# Interface chemistry of a minibinder against a fungal metalloproteinase

The target is an extracellular metalloproteinase from Agaricomycetes, or possibly one domain of it.

Target sequence: MELTVGSEAIGEVWANILHNVYAKLVGSHGFASDAFTNPNSSAGNVVFLRLFYDALLLQPCNPTMVQARAAWIQADASRYKGKHKCTLWKAFASRGLGSGAVSGTYKDSTTVPSGC

Starting sequence of the 80-residue minibinder: SKKEEYERKLRRLEESYDELLDIIDRAIEMLEKKIEEAAGNPEKVKSIRNQIRTLRKFKKQVRKDKRKDIRALRRAIRAA

Folding the sequences together gives this model.
Amino acid sequence: MELTVGSEAIGEVWANILHNVYAKLVGSHGFASDAFTNPNSSAGNVVFLRLFYDALLLQPCNPTMVQARAAWIQADASRYKGKHKCTLWKAFASRGLGSGAVSGTYKDSTTVPSGC
Amino acid sequence: SKKEEYERKLRRLEESYDELLDIIDRAIEMLEKKIEEAAGNPEKVKSIRNQIRTLRKFKKQVRKDKRKDIRALRRAIRAA
């Protein structure tokens, strides 16, 4: 059975992961009160906003959590030259994404790429 | 001052949660517009509705965390 972020159980897990991503980006890069009118700011909430919209456009219909994660990593690579790669991976890994629940993917739910 | 530190943390926490909730709301609005554009394609509409459902669950979890964290911090302020 393919586990997608649209399902009730997986959707709740995915929502928790995204909240953690938001918190880690804000913790690392700060908060800007003008996020919706200052899209080029390096503040964590601005970065989250831009990556959130980019990932929605990149991910396939009914993505698995691994596919949705890949869209976030690709969005960061494209928009920010991978600047937030380690923050994103740490956020995903801390919530167990990449566990054996999704077939054919990395098993490293607690591991981040080298250099992180 | 410990109390002053907690009060600054409370203000920052409220702002951070409110911004995240606003981001989620705007994403839902964007997807609702995409449903209108996709009106002739039931499978696309179903996919977009699933995405909106996920975002509503995200919003609900954020609201729950906001209430919990604010209560805890207000207790800490009263105890300081």

The site comprises helical target residues from Glu8 to Tyr22 and from Phe48 to Leu56, along with loop residues that include Gly6, Phe31, Phe36, Cys61 and Asn62. All structures and binding effects described here are computed, not measured. Every change is made in the binder, and each variant is built from and compared with the best design so far. Initially this is the starting design, which cannot be placed reliably on the target.

## The binder's two helical faces

Predicted affinity for the target increases greatly following Glu14→Asp and Asp65→Ala. The binder now adopts a defined position, with Ala65 of helix 2 grazing target Glu12, Ala15 and Asn16, while Asp14 of helix 1 makes no stable contact. Removing a carboxylate near target Glu12 may relieve repulsion, although neither change is tested alone. Both are carried forward.

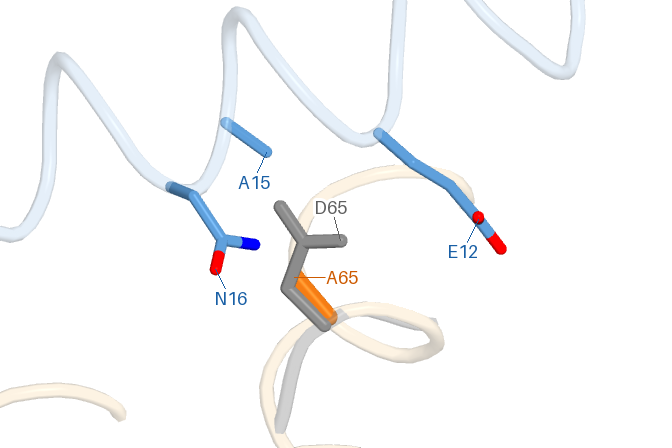
Asp65→Ala near target Glu12, Ala15 and Asn16, with the old binder overlaid on the new pose (old side chain gray, new orange, target residues blue). These views use one predicted model apiece and draw its polar contacts as dashes; a bond that most other predictions lack is treated as absent in the text.

Engineered into the best design so far, Leu20→Ala and Ala27→Gln are predicted to loosen binding sharply. Binder Leu20 previously rests against target His19 and Phe48, and binder Ala27 against target Tyr53; the variant has no reliable placement. Lost nonpolar bulk at position 20 or crowding at 27 could be responsible, and both changes are dropped.

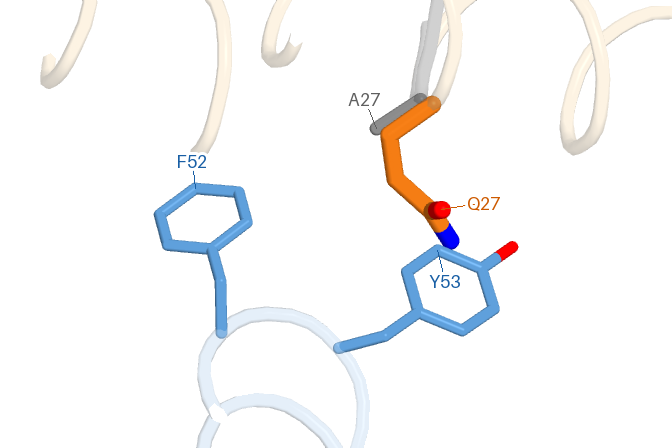
Ala27→Gln beside target Phe52 and Tyr53, with the variant overlaid on the earlier pose.

Modelled binding deteriorates markedly after Glu19→Val and Lys34→Tyr. Binder Glu19 hydrogen-bonds to target Tyr22 and lies against both that ring and Phe31, whereas valine keeps only the Tyr22 packing. Binder position 34 loses a marginal contact with target Tyr53, and packing along helix 1 rearranges. Valine may be too short to span both aromatic rings. Neither change is kept.

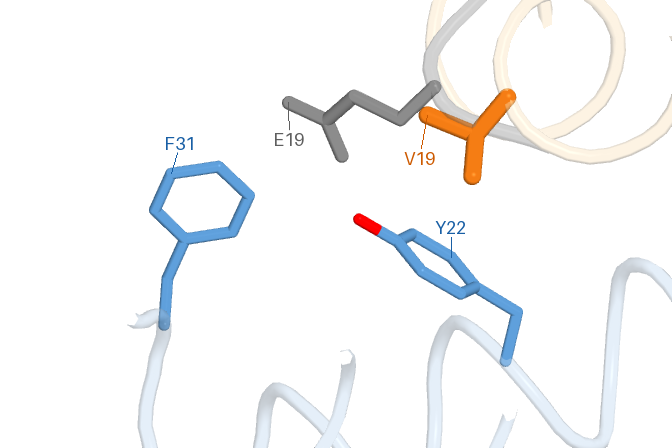
Glu19→Val with target Tyr22 and Phe31.

Computed affinity increases following Gln61→Ala and Lys64→Arg. Binder position 61 gives up a hydrogen bond to the backbone of target Ser7 but now meets Glu12 as well as Gly11. Binder Arg64 retains the lysine's salt bridges to target Glu8 and Glu12 and adds packing against Glu8. Further along, binder Gln51 gains a hydrogen bond to the backbone of target Leu56. A small side chain facing glycine may let the helices sit closer, while arginine's broad charged group suits paired carboxylates. Both changes are retained.

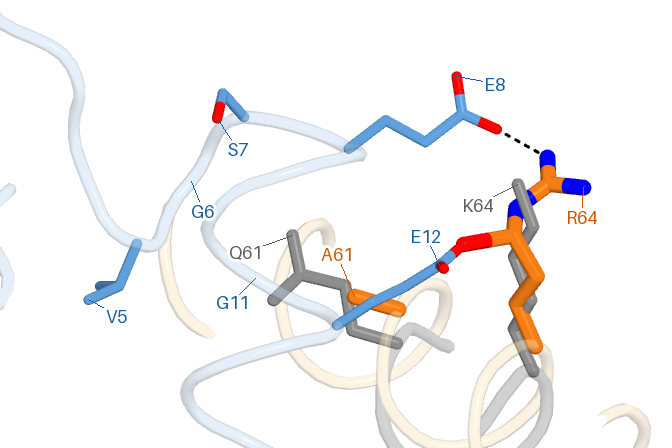
Gln61→Ala and Lys64→Arg with target Ser7, Glu8, Gly11 and Glu12.

Introduced together, Tyr17→Asn and Phe58→Val greatly loosen predicted binding. Beforehand, binder Tyr17 covers target Ala15 and His19, and binder Phe58 sits among target Gly11, Trp14, Ala15 and Leu18. Without these rings the binder has no dependable placement, suggesting that at least one is an anchor. The variant is set aside.

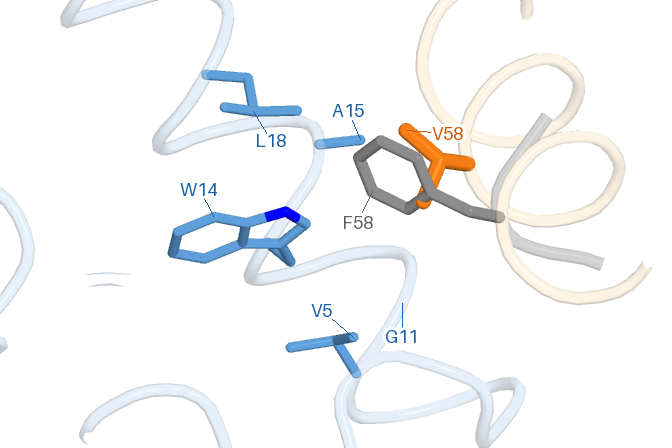
Phe58→Val with target Gly11, Trp14, Ala15 and Leu18.

## The target's Cys61 loop and aromatic surface

Predicted binding deteriorates after Ser47→Phe. The ring lies against target Cys61, which serine only brushes, but binder Thr54 loses its hydrogen bond to the Cys61 backbone and its contact with target Asn62. Binder Phe58 also parts from target Gly11. A rigid ring here may disturb the seating of helix 2, and serine stays.

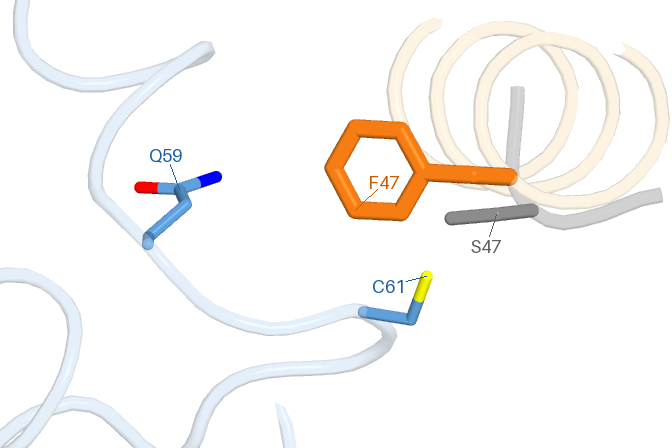
Ser47→Phe beside target Gln59 and Cys61.

Expected affinity decreases steeply following Asn50→Ala and Leu55→Phe. Binder position 50 loses its contact with target Cys61, while position 55 extends from target Leu56 to Phe52 and Tyr53 as well. The binder shifts, and its Ile23 leaves target Phe48 and Phe52. The larger ring may displace packing that already fits. Neither change is adopted.

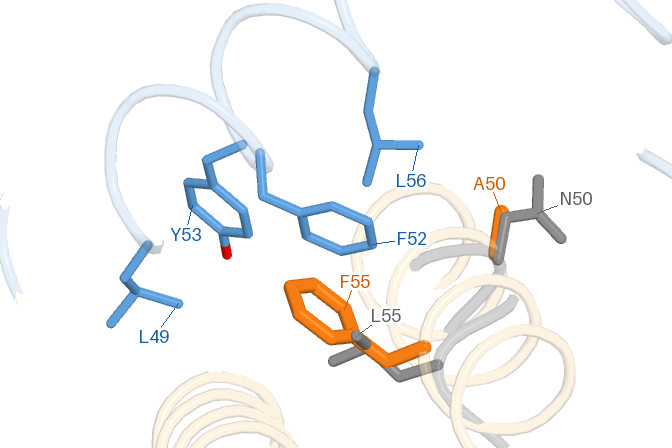
Leu55→Phe and Asn50→Ala with target Leu49, Phe52, Tyr53 and Leu56, the old binder overlaid on the new pose.

Engineered into the best design so far, Tyr17→Phe and Leu20→Ile tighten modelled binding. Binder Phe17 keeps the contact with target His19 but not Ala15. Binder position 20 stays against target Phe48 and exchanges Leu18 for His19 and Tyr22. Elsewhere, binder Asp22 reaches target Phe36 and binder Leu55 reaches target Phe52, although binder Asp69 loses a hydrogen bond to target Asn16. Isoleucine's branching may fit the aromatic cluster more closely, but the two contributions cannot be separated. Both changes are carried forward.

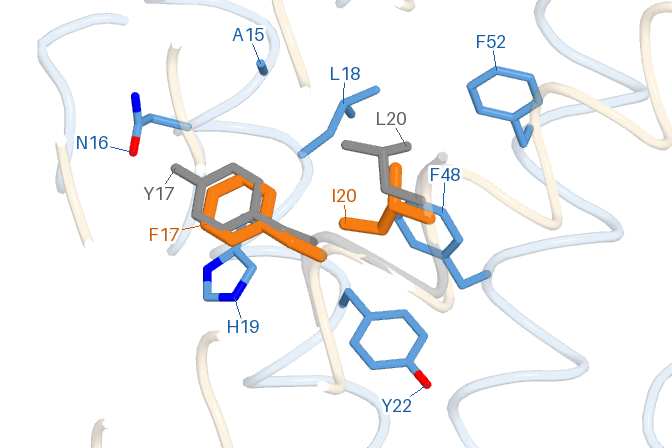
Leu20→Ile and Tyr17→Phe with target Ala15, Leu18, His19, Tyr22 and Phe48.

Computed binding deteriorates after Ile23→Phe and Lys57→Thr. Binder Phe23 meets target Phe36, Phe48, Leu49 and Phe52, just as isoleucine does, and binder Thr57 firms up a faint contact with target Gly6. Binder Glu19 gains hydrogen bonds, but Thr54 loses its bond to target Cys61 and binder Leu55 leaves target Phe52. The pocket around binder position 23 may already be full. The changes are discarded.

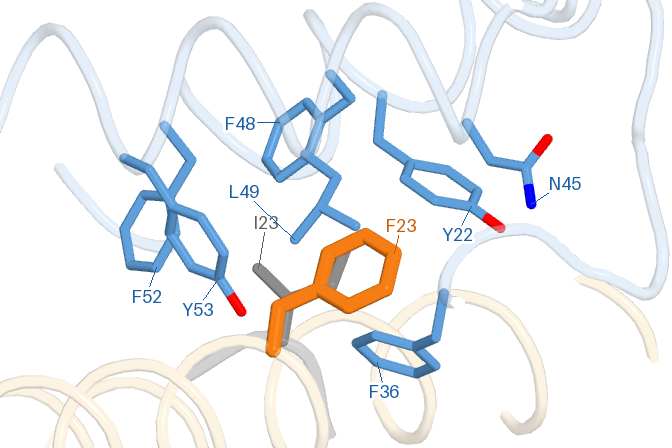
Ile23→Phe among target Phe36, Phe48, Leu49 and Phe52.

## The nonpolar center and its borders

Predicted affinity decreases greatly following Thr54→Ala and Phe58→Met. Alanine makes none of threonine's contacts with target Cys61 and Asn62, and has no hydroxyl for a hydrogen bond. Methionine meets target Phe52 instead of the Gly11, Trp14, Ala15 and Leu18 patch. Binder Arg64 also loses its salt bridge to target Glu8, so helix 2 appears loosened at several points. Neither change is kept.

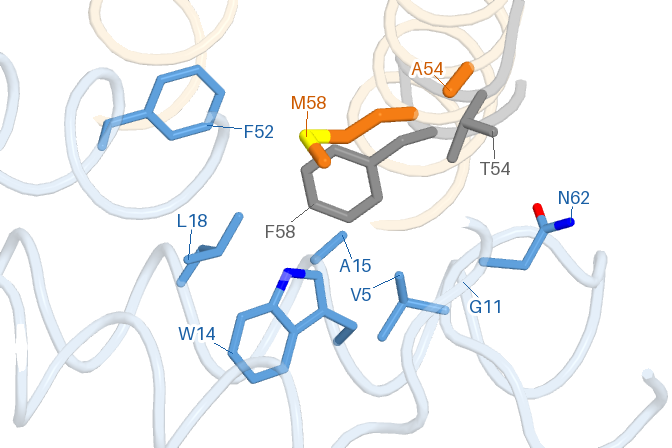
Phe58→Met and Thr54→Ala with target Gly11, Trp14, Leu18, Phe52 and Asn62.

In combination, Glu19→Lys and Leu55→Thr are expected to loosen binding severely. Binder Lys19 retains target Phe31 but loses Tyr22. Binder Thr55 only skims target Leu56, where leucine engages both Leu56 and Phe52. Either the charge reversal or a shorter, more polar residue on a hydrophobic surface could account for the loss. The variant is dropped.

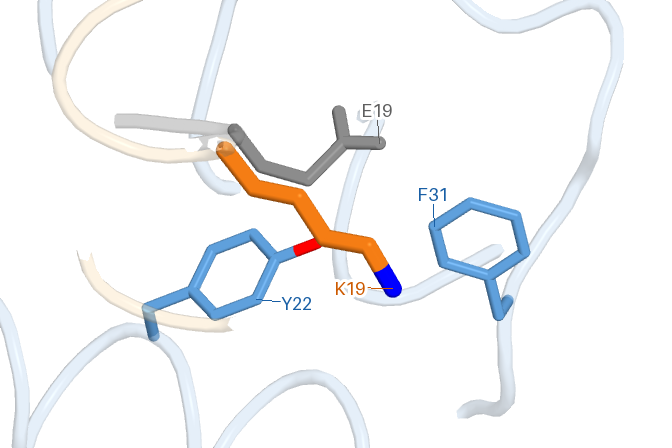
Glu19→Lys with target Tyr22 and Phe31.

Modelled binding deteriorates sharply after Glu19→Val and Phe58→Trp. Valine again keeps target Tyr22 and loses Phe31. Tryptophan preserves the phenylalanine's contacts, adds target Phe52 and hydrogen-bonds to the backbone of target Gly11. Meanwhile binder Ile20, Asp22 and Ile24 separate from target Tyr22, Phe36 and Phe52, respectively. Local gains may thus be outweighed by poorer seating of helix 1, which either change could cause. Neither is retained.

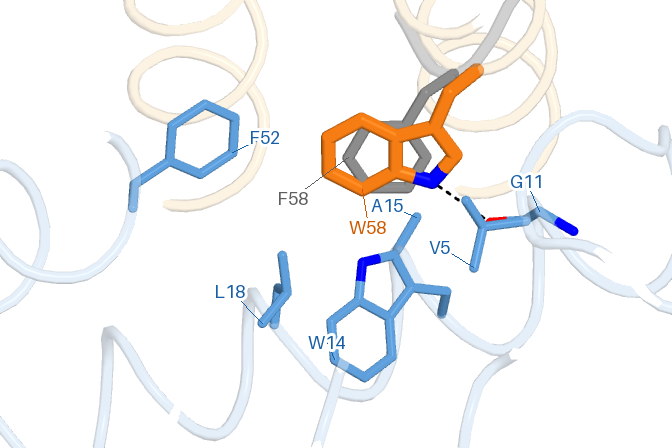
Phe58→Trp with target Gly11, Trp14, Ala15, Leu18 and Phe52.

## Around target His19

Computed affinity decreases markedly following Phe17→Tyr and Leu55→Asp. Tyrosine stays on target His19 and adds a hydrogen bond to Asn16. Aspartate keeps target Leu56 but loses Phe52, and binder Gln51 and Thr54 lose their hydrogen bonds to the target backbone. Burying a carboxylate against nonpolar residues is costly and is a plausible cause, though not an isolated one. Both changes are rejected.

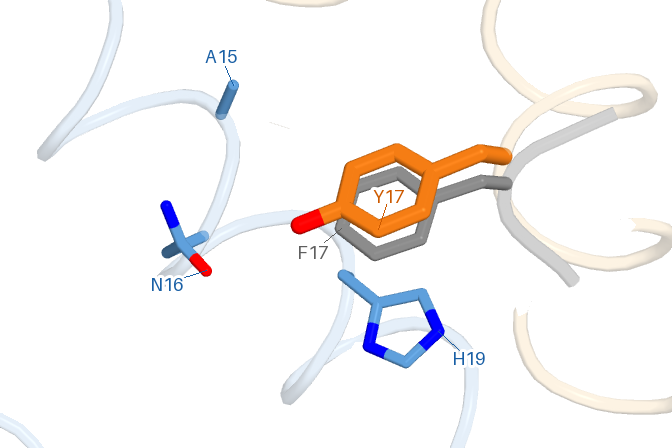
Phe17→Tyr with target Ala15, Asn16 and His19.

Engineered alone into the best design so far, Leu13→Asn tightens predicted binding. Leucine scarcely reaches target His19, whereas asparagine settles against it. Contact with target Tyr53 also passes from binder Met30 to Ile23. A compact amide may suit the polar imidazole better than leucine does, although no hydrogen bond appears between them. Asn13 is carried forward.

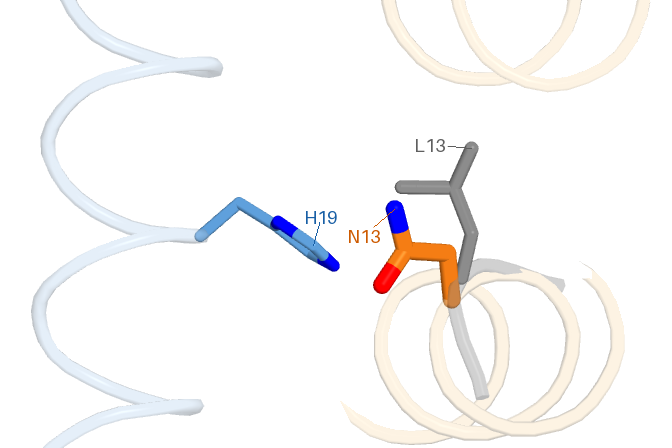
Leu13→Asn beside target His19.

Expected binding deteriorates greatly after Phe17→Gln and Lys68→Arg. Binder position 17 still touches target His19, and position 68 still forms a salt bridge with target Glu12. Binder Asn13 loses target His19 and binder Glu19 loses target Phe31, but these differences do not readily explain so large an effect. The earlier residues stay.

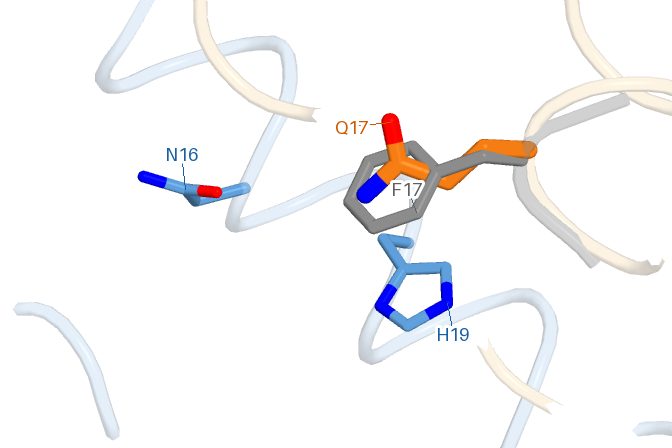
Phe17→Gln with target Asn16 and His19.

## Along helix 2 and the flanking target loops

Predicted affinity is roughly maintained following Ser47→Met and Gln51→Ile. Methionine makes fuller contact with target Cys61 than serine does. Isoleucine keeps glutamine's contact with that cysteine but lacks its hydrogen bond to the backbone of target Leu56. The effects may cancel, or both may be small, and the variant is not adopted.

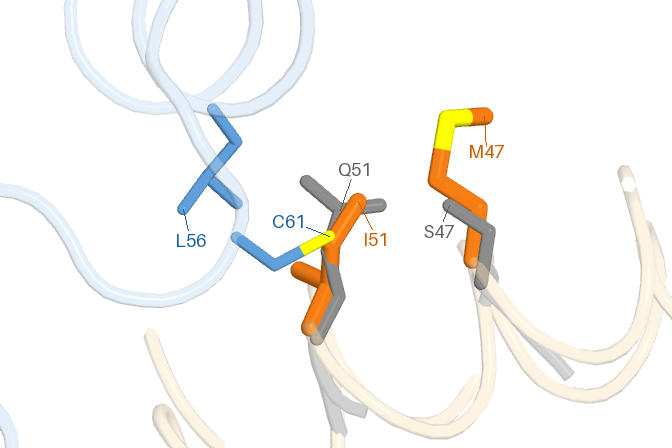
Gln51→Ile and Ser47→Met with target Leu56 and Cys61.

Introduced together, Ile24→Val and Ala61→Val strongly loosen modelled binding. Binder position 24 remains against target Phe52, and position 61 against target Gly11 and Glu12. However, binder Thr54 loses its hydrogen bond to target Cys61 and its contact with Asn62, and binder Ile23 leaves target Tyr53. Valine may wedge the helices apart at 61 or underfill the space at 24. Neither change is kept.

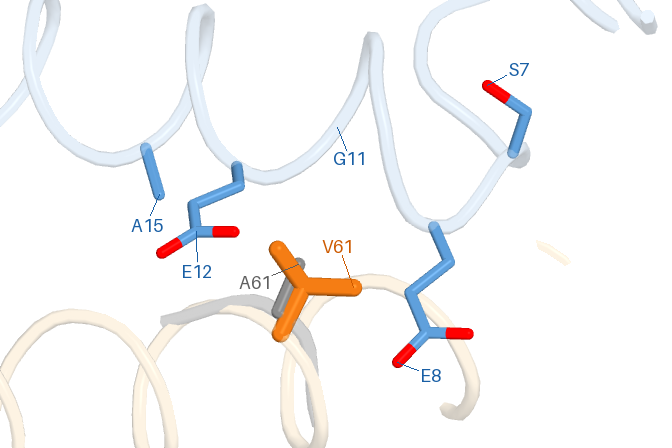
Ala61→Val with target Ser7, Glu8, Gly11, Glu12 and Ala15.

Computed binding remains comparable after Thr54→Asn. Asparagine preserves the hydrogen bond to the backbone of target Cys61 without threonine's packing against Cys61 and Asn62, and binder Lys57 leaves target Gly6. This suggests that the hydrogen bond matters more here than the packing. With no clear gain, threonine stays.

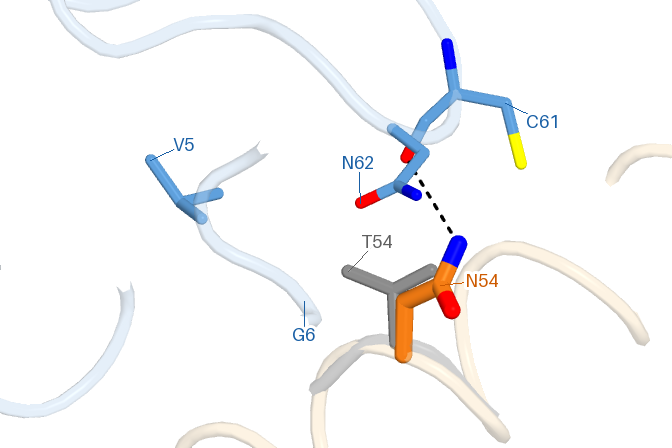
Thr54→Asn with target Val5, Gly6, Cys61 and Asn62.

Expected affinity is essentially maintained following Glu4→Arg and Arg26→Glu. Binder position 4 has no persistent target contact in either form. Position 26 lies against target Phe36 with either charge, probably through its methylene groups, while binder Ile23 loses target Tyr53. The changes are not carried forward.

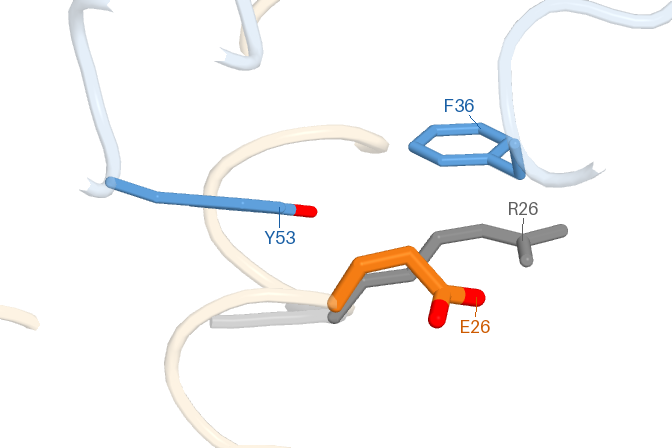
Arg26→Glu with target Phe36 and Tyr53.

## The complete interface

The best design overall carries Leu13→Asn, Glu14→Asp, Tyr17→Phe, Leu20→Ile, Gln61→Ala, Lys64→Arg and Asp65→Ala. Its interface is modelled with confidence, and it is predicted to bind far better than the starting design.

Final sequence: SKKEEYERKLRRNDESFDEILDIIDRAIEMLEKKIEEAAGNPEKVKSIRNQIRTLRKFKKAVRRAKRKDIRALRRAIRAA

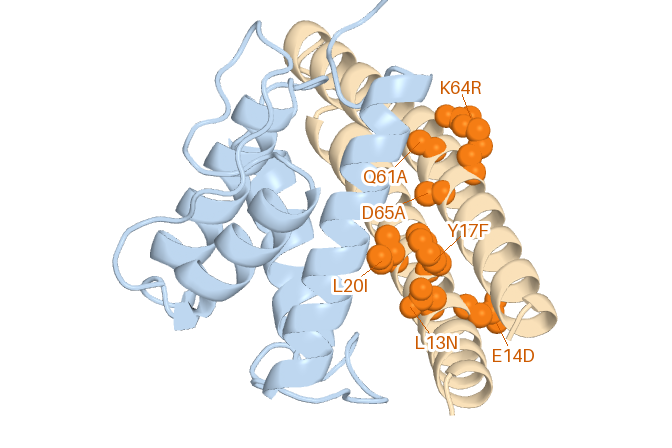
The final complex, with the target pale blue, the binder pale orange and side chains that differ from the start as orange spheres.

The predictions favor a closely fitted nonpolar center with polar borders, although most preferences are inferred from paired changes. On binder helix 1, Ile20, Ile23 and Ile24 supply medium-sized aliphatic groups for target Tyr22, Phe36, Phe48 and Phe52, and a small Ala27 faces target Tyr53. Binder Asn13, Phe17 and the hydrogen-bonding Ser16 surround target His19, while binder Glu19 spans target Tyr22 and Phe31.

On binder helix 2, the predictions favor phenylalanine at 58 against target Trp14 and Leu18, leucine at 55 against target Phe52 and Leu56, and threonine or asparagine at 54 to hydrogen-bond to the target's Cys61 backbone. Alanines at 61 and 65, with Arg64 and Lys68, suit the target's Gly11 and its acidic neighbors Glu8 and Glu12.

They disfavor acidic residues at binder positions 55 and 65, smaller side chains at 20 and 58, extra bulk at 23, 27, 55, 58 and 61, and phenylalanine at 47. Variants that replace binder Glu19 or remove the ring at 17 also fare poorly. Above all, they discourage gaining a local contact at the expense of how either helix sits on the target.